This site on DNA-directed RNA polymerase subunit alpha, from Planctomycetota, poses a problem of mixed chemistry. Glutamates and aspartates surround a loop bearing a phenylalanine. Covering an aromatic ring is generally favorable, but stripping water from nearby carboxylates is costly, and a binder has to balance the two.

Target sequence: MATRVPLDRVQAESDDMKRRLEMSTAEIGLAVRTTNCLEERGVFTVHDLLHCTREDLLSISNFGEKTLEEVFKALENVGFYRPGYKPVPAVEGGPPMVRRAK

Starting minibinder, 79 residues: MPNPKPAEDLTDEERRARIEERAERIIDRRFGLGFLEPLKNGEFPGLEPILQRFADFLNSFPELRERLIRKYERLAAAQ

Here is the predicted structure of the unmutated complex.
């Protein structure tokens, strides 16, 4: 075997990952307007969304940096993080949350 | 009243059907009958990137693709 994907780890995580990838963009907490913009461009699922580049998204009418941040936050809520972006650890005693300090 | 629900408790089949329903409405509104040849041929010479995204999406939803082909063929025959 010249090249091998490490299937054991991928398989254990990929069943849960596959379910998340099949979620619709309407189910991950995006505003209705944001979802409509994405659907107008053929982006209906998390899988579709992850295949968009930043430039693809910013080319959409009425889809600026703030809308892009909304998308990134929604993806984080379902377990997909930007490189170098880490979830805030749950604060003890409270419900776990991902939150940006203001 | 019951507890507020975060999202609907959809089965995978129900979730998929809702995606298909929304996609069908968008495709009808944006393209309608003009999408028939892209649907049938799978080839999009000089294709706009937006049509390619819809085609890529439909590769994962073949039942919707077939349903749209039948619908648009019927509409074309009625003209």

All structures and binding effects here are computed rather than measured, and may be mistaken.

The binder starts with helices 1 and 3 against the site. Its A23, I26, F54 and F57 gather around target F44, while its arginines pair with target E27, E39, E40 and D56. Each design is made from, and compared with, the best so far, called the working design.

## Design 1

With I to V at position 26 and I to F at position 27 applied, predicted binding is greatly reduced. In helix 1, I26 originally rests against target E39, E40 and F44, while I27 has no lasting contact. The mutant cannot be placed reliably on the target, and this design alone does not separate the two mutations. Neither is kept.

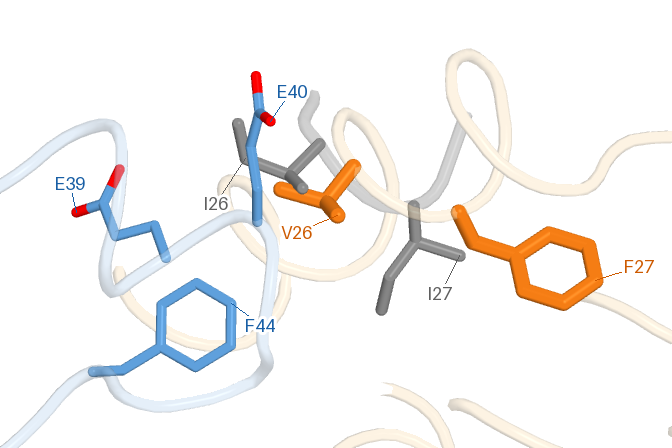
I to V at position 26 and I to F at position 27, with old side chains gray, new ones orange, and target E39, E40 and F44 blue. Throughout, dashed lines are the polar contacts of just the one model drawn; some don't hold up in repeat predictions, and the text doesn't count them.

## Design 2

Binding after I to V at position 26 alone is predicted to be better than that of the working design. Valine, one carbon smaller, stays against target E39 and F44 but leaves E40, and binder R15 stops packing against target E27. The shorter branch may fit more easily at this acidic edge. The comparison also points to the bulky binder F27 as the problem in design 1. V26 is carried forward.

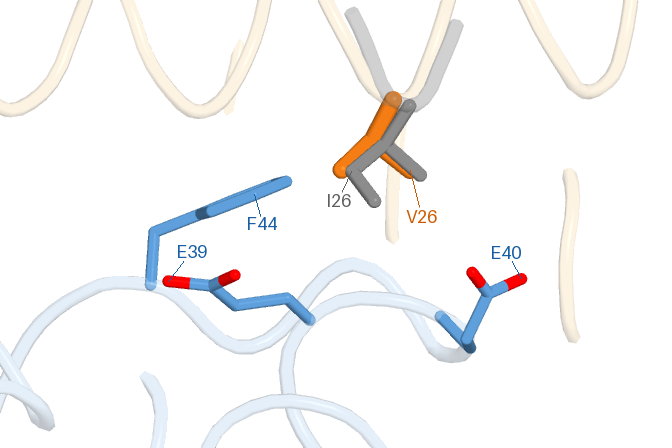
I to V at position 26, beside target E39, E40 and F44.

## Design 3

Carrying R to S at position 22, the modelled complex appears less stable than the working design. R22 in helix 1 forms a salt bridge with target E39. Serine still hydrogen bonds to that glutamate, but a neutral hydroxyl probably compensates its charge less well. R22 stays.

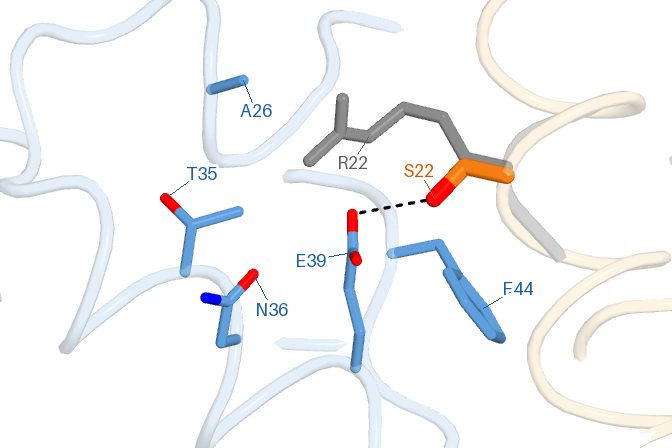
R to S at position 22, with target A26, E39 and F44.

## Design 4

The computed outcome of R to D at position 53 with F to Q at position 54 is a large loss of binding. In helix 3, R53 lies against target R41 and G42 and pairs with D56, while binder F54 covers target E40, R41, G42 and F44. No dependable complex emerges after the change. Aspartate could repel target D56, and glutamine gives up an aromatic face, but their shares cannot be separated. Both are dropped.

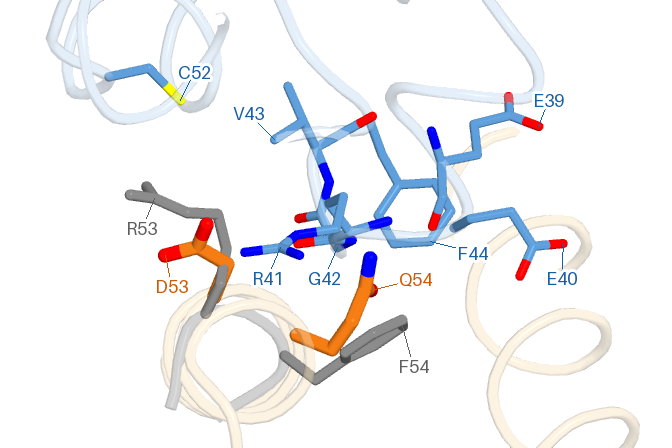
R to D at position 53 and F to Q at position 54, overlaid on the earlier pose near target E40, R41, G42 and F44.

## Design 5

As far as predicted binding goes, R to K at position 53 is strongly detrimental. Lysine keeps the positive charge that pairs with target D56, yet the binder's placement becomes uncertain. Charge alone seems insufficient, and arginine's longer reach and flat, hydrogen-bonding guanidinium may both matter. R53 stays.

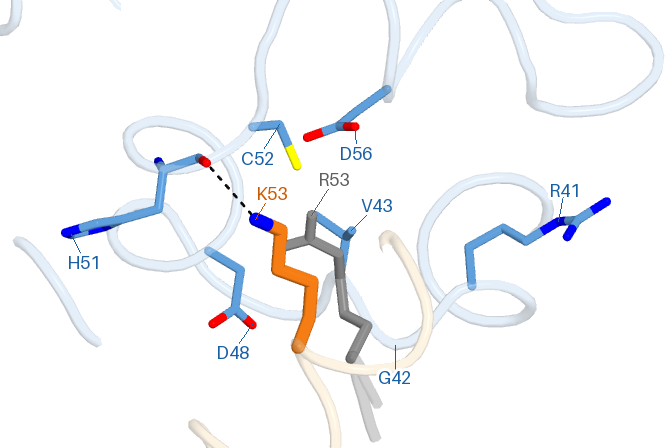
R to K at position 53, among target R41, G42, C52 and D56.

## Design 6

The sequence containing F to L at position 57 is expected to bind more loosely. From helix 3, either side chain touches target F44, but leucine probably covers the ring less well. Elsewhere, packing is lost between binder R30, R53 and F61 and target E40, R41 and T45, respectively. New packing of binder R15 against target E27, and of binder R22 against target F44, apparently does not compensate. F57 stays.

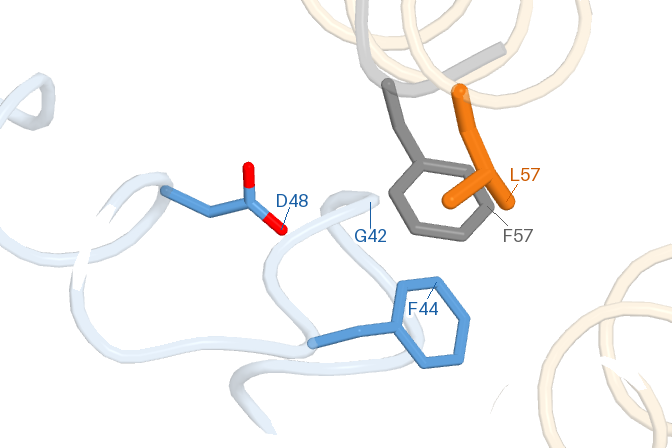
F to L at position 57, with target G42, F44 and D48.

## Design 7

With R to N at position 53 applied, modelled binding is sharply reduced. The salt bridge to target D56 disappears, and asparagine only grazes target G42, V43, D48 and C52. Binder E48 gains a salt bridge to target R41 and binder I50 reaches target D56 and I60, while binder F61 leaves target T45. A short, neutral amide seems unable to stand in for arginine, even with these adjustments. The mutation is dropped.

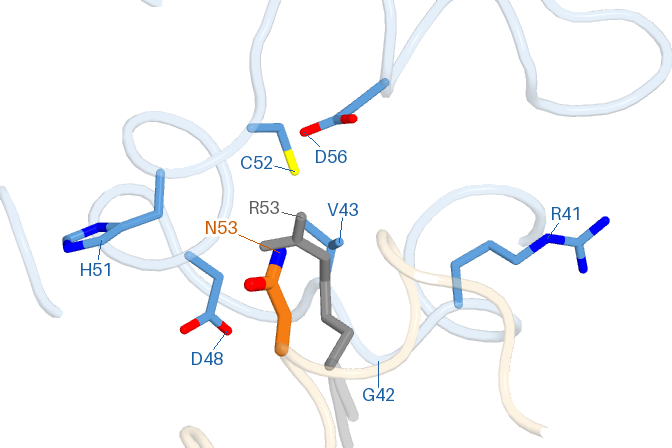
R to N at position 53, near target G42, V43, D48, C52 and D56.

## Design 8

Binding after M to G at position 1 and E to S at position 48 is computed to be better than that of the working design. Both positions lie in binder loops, and neither holds a contact with the target before or after, so contacts do not explain the gain. Removing a negative charge might help against an acidic surface, but neither mutation is tested alone. Both are carried forward.

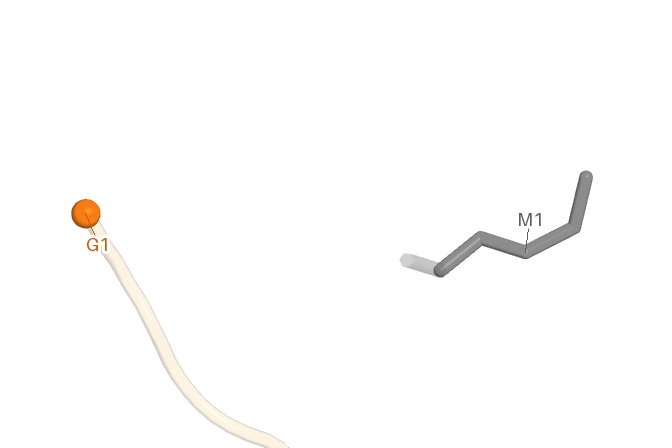
M to G at position 1, with the old binder overlaid on the new pose and no target residue near enough to draw.

## Design 9

Carrying R to W at position 29, the predicted complex appears far less stable than the working design. R29 in helix 1 forms a salt bridge with target E40, and the tryptophan variant has no well-defined bound position. A bulky, neutral indole is presumably a poor partner for that carboxylate. R29 stays.

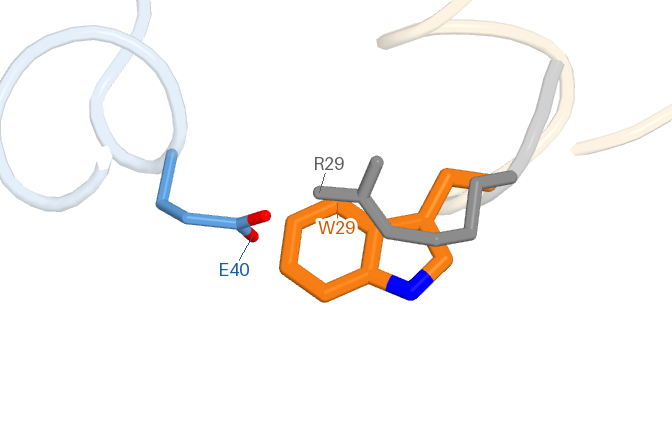
R to W at position 29, overlaid on the earlier pose beside target E40.

## Design 10

The predicted outcome of R to F at position 15 is a large loss of binding. R15 in helix 1 sits near target R19, a like charge. Phenylalanine removes that apparent repulsion, yet no reliable docking remains. The immediate contact does not explain this, although R15 pairs with target E27 in the starting design and may suit the wider acidic patch. R15 stays.

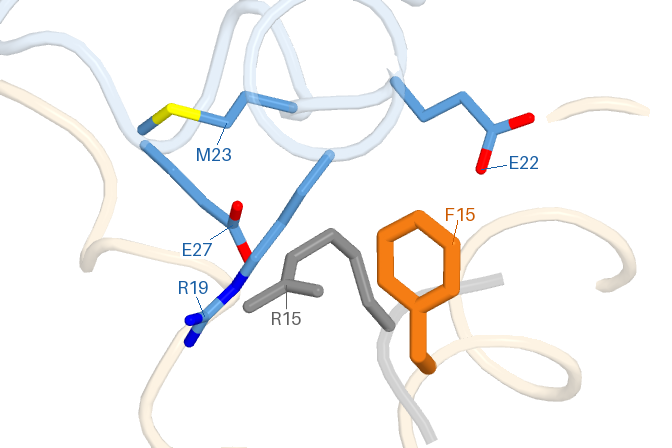
R to F at position 15, overlaid on the earlier pose with target R19, E22, M23 and E27.

## Design 11

For modelled binding, R to E at position 30 is highly detrimental. R30 in helix 1 holds target E40 through both a salt bridge and a hydrogen bond to its backbone. With glutamate, the binding geometry is unresolved. The reversal would put acid against acid and remove the hydrogen bond donor, which likely accounts for the loss. R30 stays.

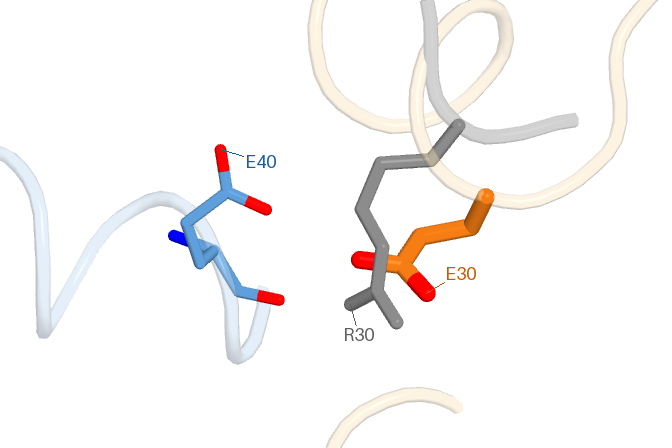
R to E at position 30, overlaid on the earlier pose beside target E40.

## Design 12

The sequence containing R to P at position 16 and R to V at position 30 is predicted to bind much more loosely. Helix 1 loses the salt bridges from R16 to target E22 and from R30 to target E40. The binder adopts a different pose, in which its P16 has no persistent partner and its V30 only brushes target V10 and S14. Proline may also distort the helix, but either mutation could drive the loss. Neither is kept.

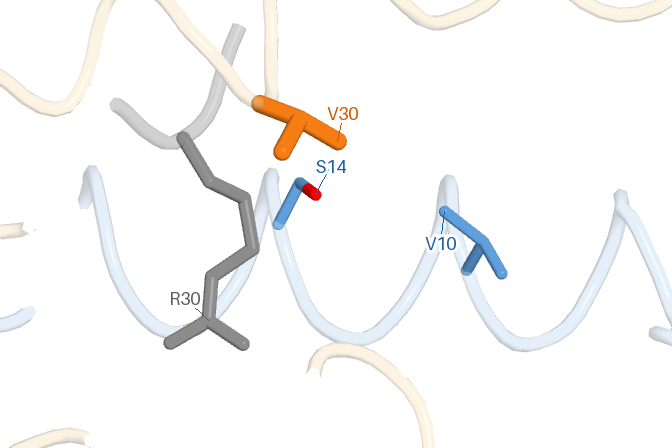
R to V at position 30, with the old binder overlaid on the new pose near target V10 and S14.

## Design 13

With S to R at position 60 applied, binding is predicted to be enhanced. The serine in helix 3 has no regular target partner. Arginine hydrogen bonds to target T45 and H47, lies against that histidine, and forms a salt bridge with target D48. Its length and charge appear to extend the interface onto a polar patch beyond serine's reach. R60 joins the working design.

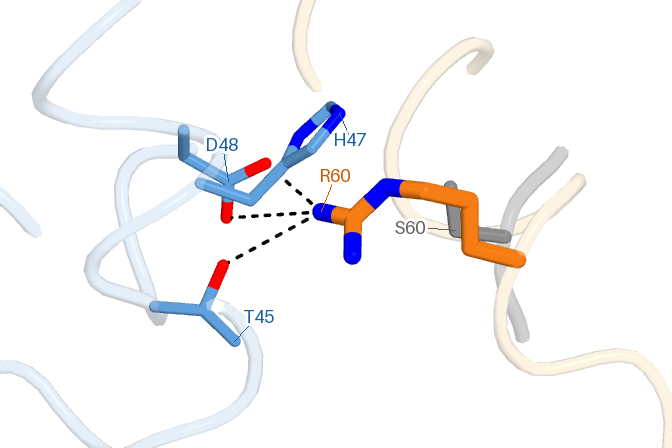
S to R at position 60, with target T45, H47 and D48.

## Design 14

Computed binding after R to N at position 30 is far worse than that of the working design. Arginine packs against target E40, pairs with its charge and hydrogen bonds to its backbone, whereas asparagine leaves the binder without a trustworthy placement. Since asparagine is neutral, the loss in design 11 probably reflects the missing arginine and not just repulsion. R30 stays.

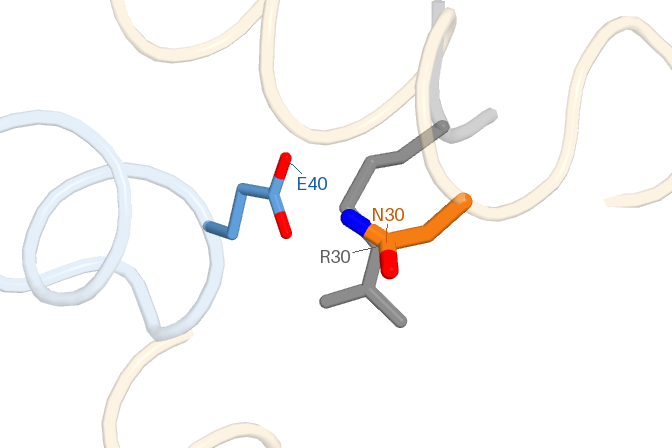
R to N at position 30, beside target E40.

## Design 15

Carrying R to M at position 18, the modelled complex appears about as stable as the working design. Helix 1 loses the salt bridge from R18 to target E27, and methionine only skims target S24 and E27. However, binder R15 leaves target R19 to pack and pair with E27, which may offset the loss. The working design keeps R18.

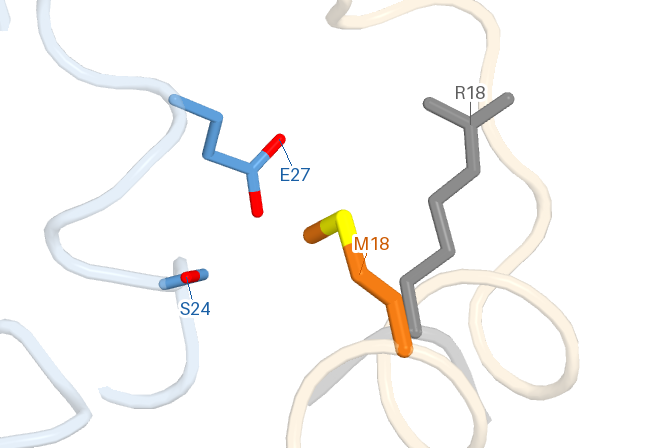
R to M at position 18, with target S24 and E27.

## Design 16

The expected outcome of R to F at position 53 with R to S at position 60 is a large loss of binding. The mutations remove the partners of target D56 and D48, and no convincing complex is found. Serine at binder position 60 is compatible with docking in design 8, so the failure to dock points to F53, which cannot pair with a carboxylate. Both arginines stay.

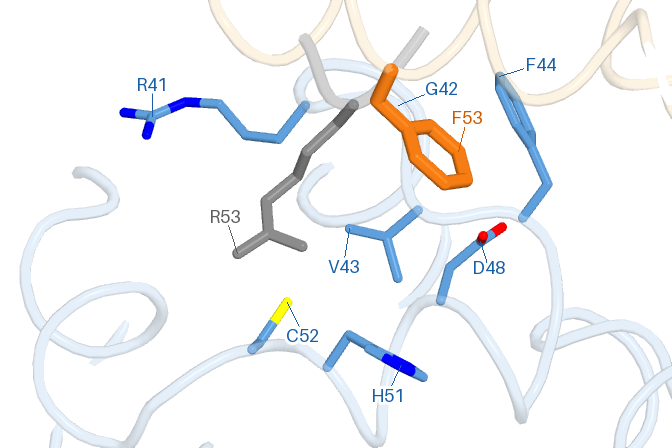
R to F at position 53, overlaid on the earlier pose near target R41, G42 and C52.

## Design 17

As far as computed binding goes, R to L at position 18 with R to Q at position 53 is severely detrimental. Neutral side chains replace the partners of target E27 and D56, and the binder's position becomes uncertain. Earlier designs make position 53 the likelier cause, though neither mutation is isolated. Both are dropped.

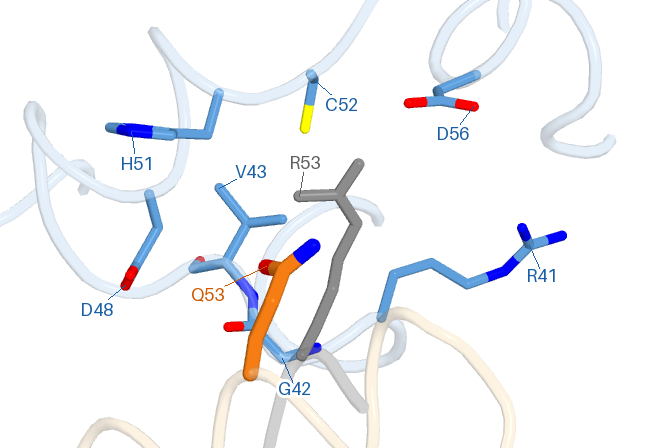
R to Q at position 53, overlaid on the earlier pose with target G42, C52 and D56.

## Design 18

The sequence containing I to M at position 50 is predicted to bind with roughly unchanged tightness. From helix 3, both side chains lean on target R41. This contact seems to accept a branched or an unbranched nonpolar chain. The working design keeps I50.

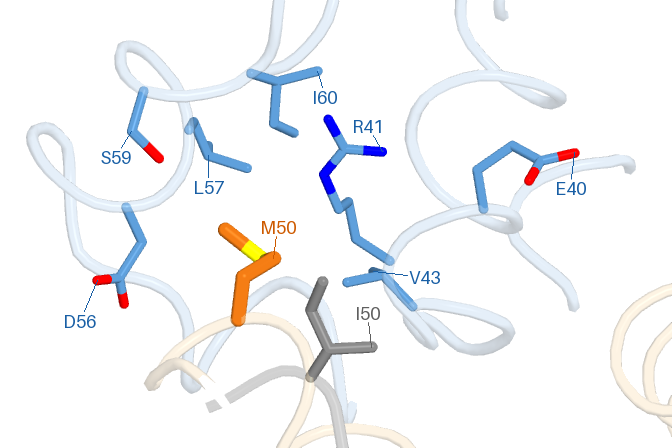
I to M at position 50, near target R41, D56 and I60.

## Design 19

With R to Y at position 53 applied, expected binding is greatly reduced. Arginine lies against target G42 and C52 and pairs with D56, while tyrosine yields no reliable bound arrangement. Its hydroxyl can donate a hydrogen bond, but the rigid, neutral ring probably cannot reproduce arginine's combination of shape and charge. R53 stays.

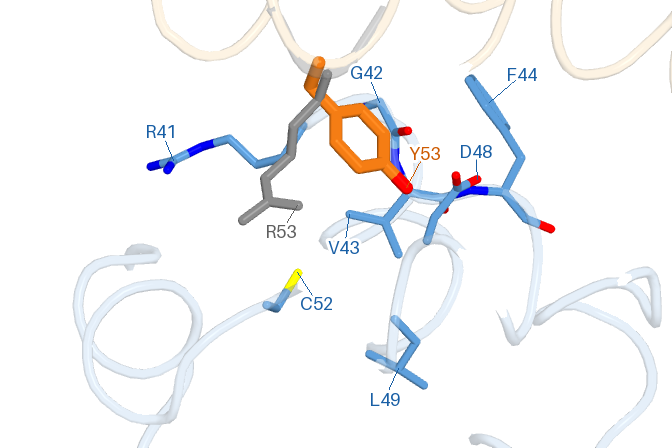
R to Y at position 53, overlaid on the earlier pose near target G42, D48 and C52.

## The best design and what the target favors

The best overall is design 13, predicted to bind far better than the start. It carries M to G at position 1, I to V at position 26, E to S at position 48 and S to R at position 60.

Final sequence: GPNPKPAEDLTDEERRARIEERAERVIDRRFGLGFLEPLKNGEFPGLSPILQRFADFLNRFPELRERLIRKYERLAAAQ

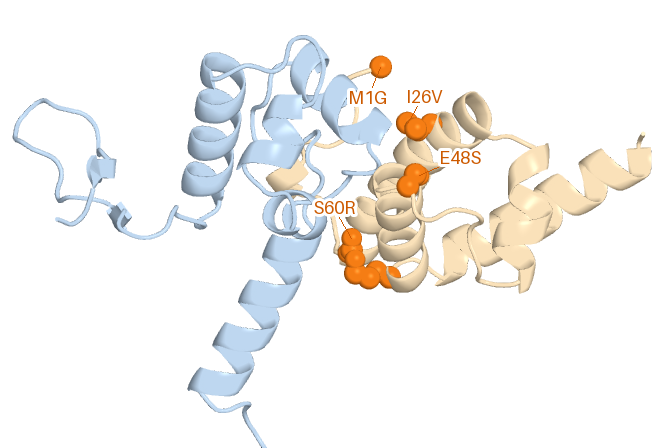
The whole final complex, with the target pale blue, the binder pale orange, and side chains that differ from the start as orange spheres.

The predictions favor a nonpolar center ringed by arginines. Binder A23, V26, F54 and F57 surround target F44, with valine preferred to isoleucine at position 26 and phenylalanine to leucine at position 57. Around them, binder R22 pairs with target E39, R29 and R30 with target E40, R53 with target D56, and R60 with target D48. Positions 30 and 53 accept none of the replacements tried, not even lysine at 53. Positions 18 and 50 are more forgiving, each tolerating methionine.

The predictions disfavor phenylalanine at binder position 27, and also at position 15, despite the like charge near R15. Above all, they argue against trading the arginines that face target E40 and D56 for shorter, aromatic or acidic side chains.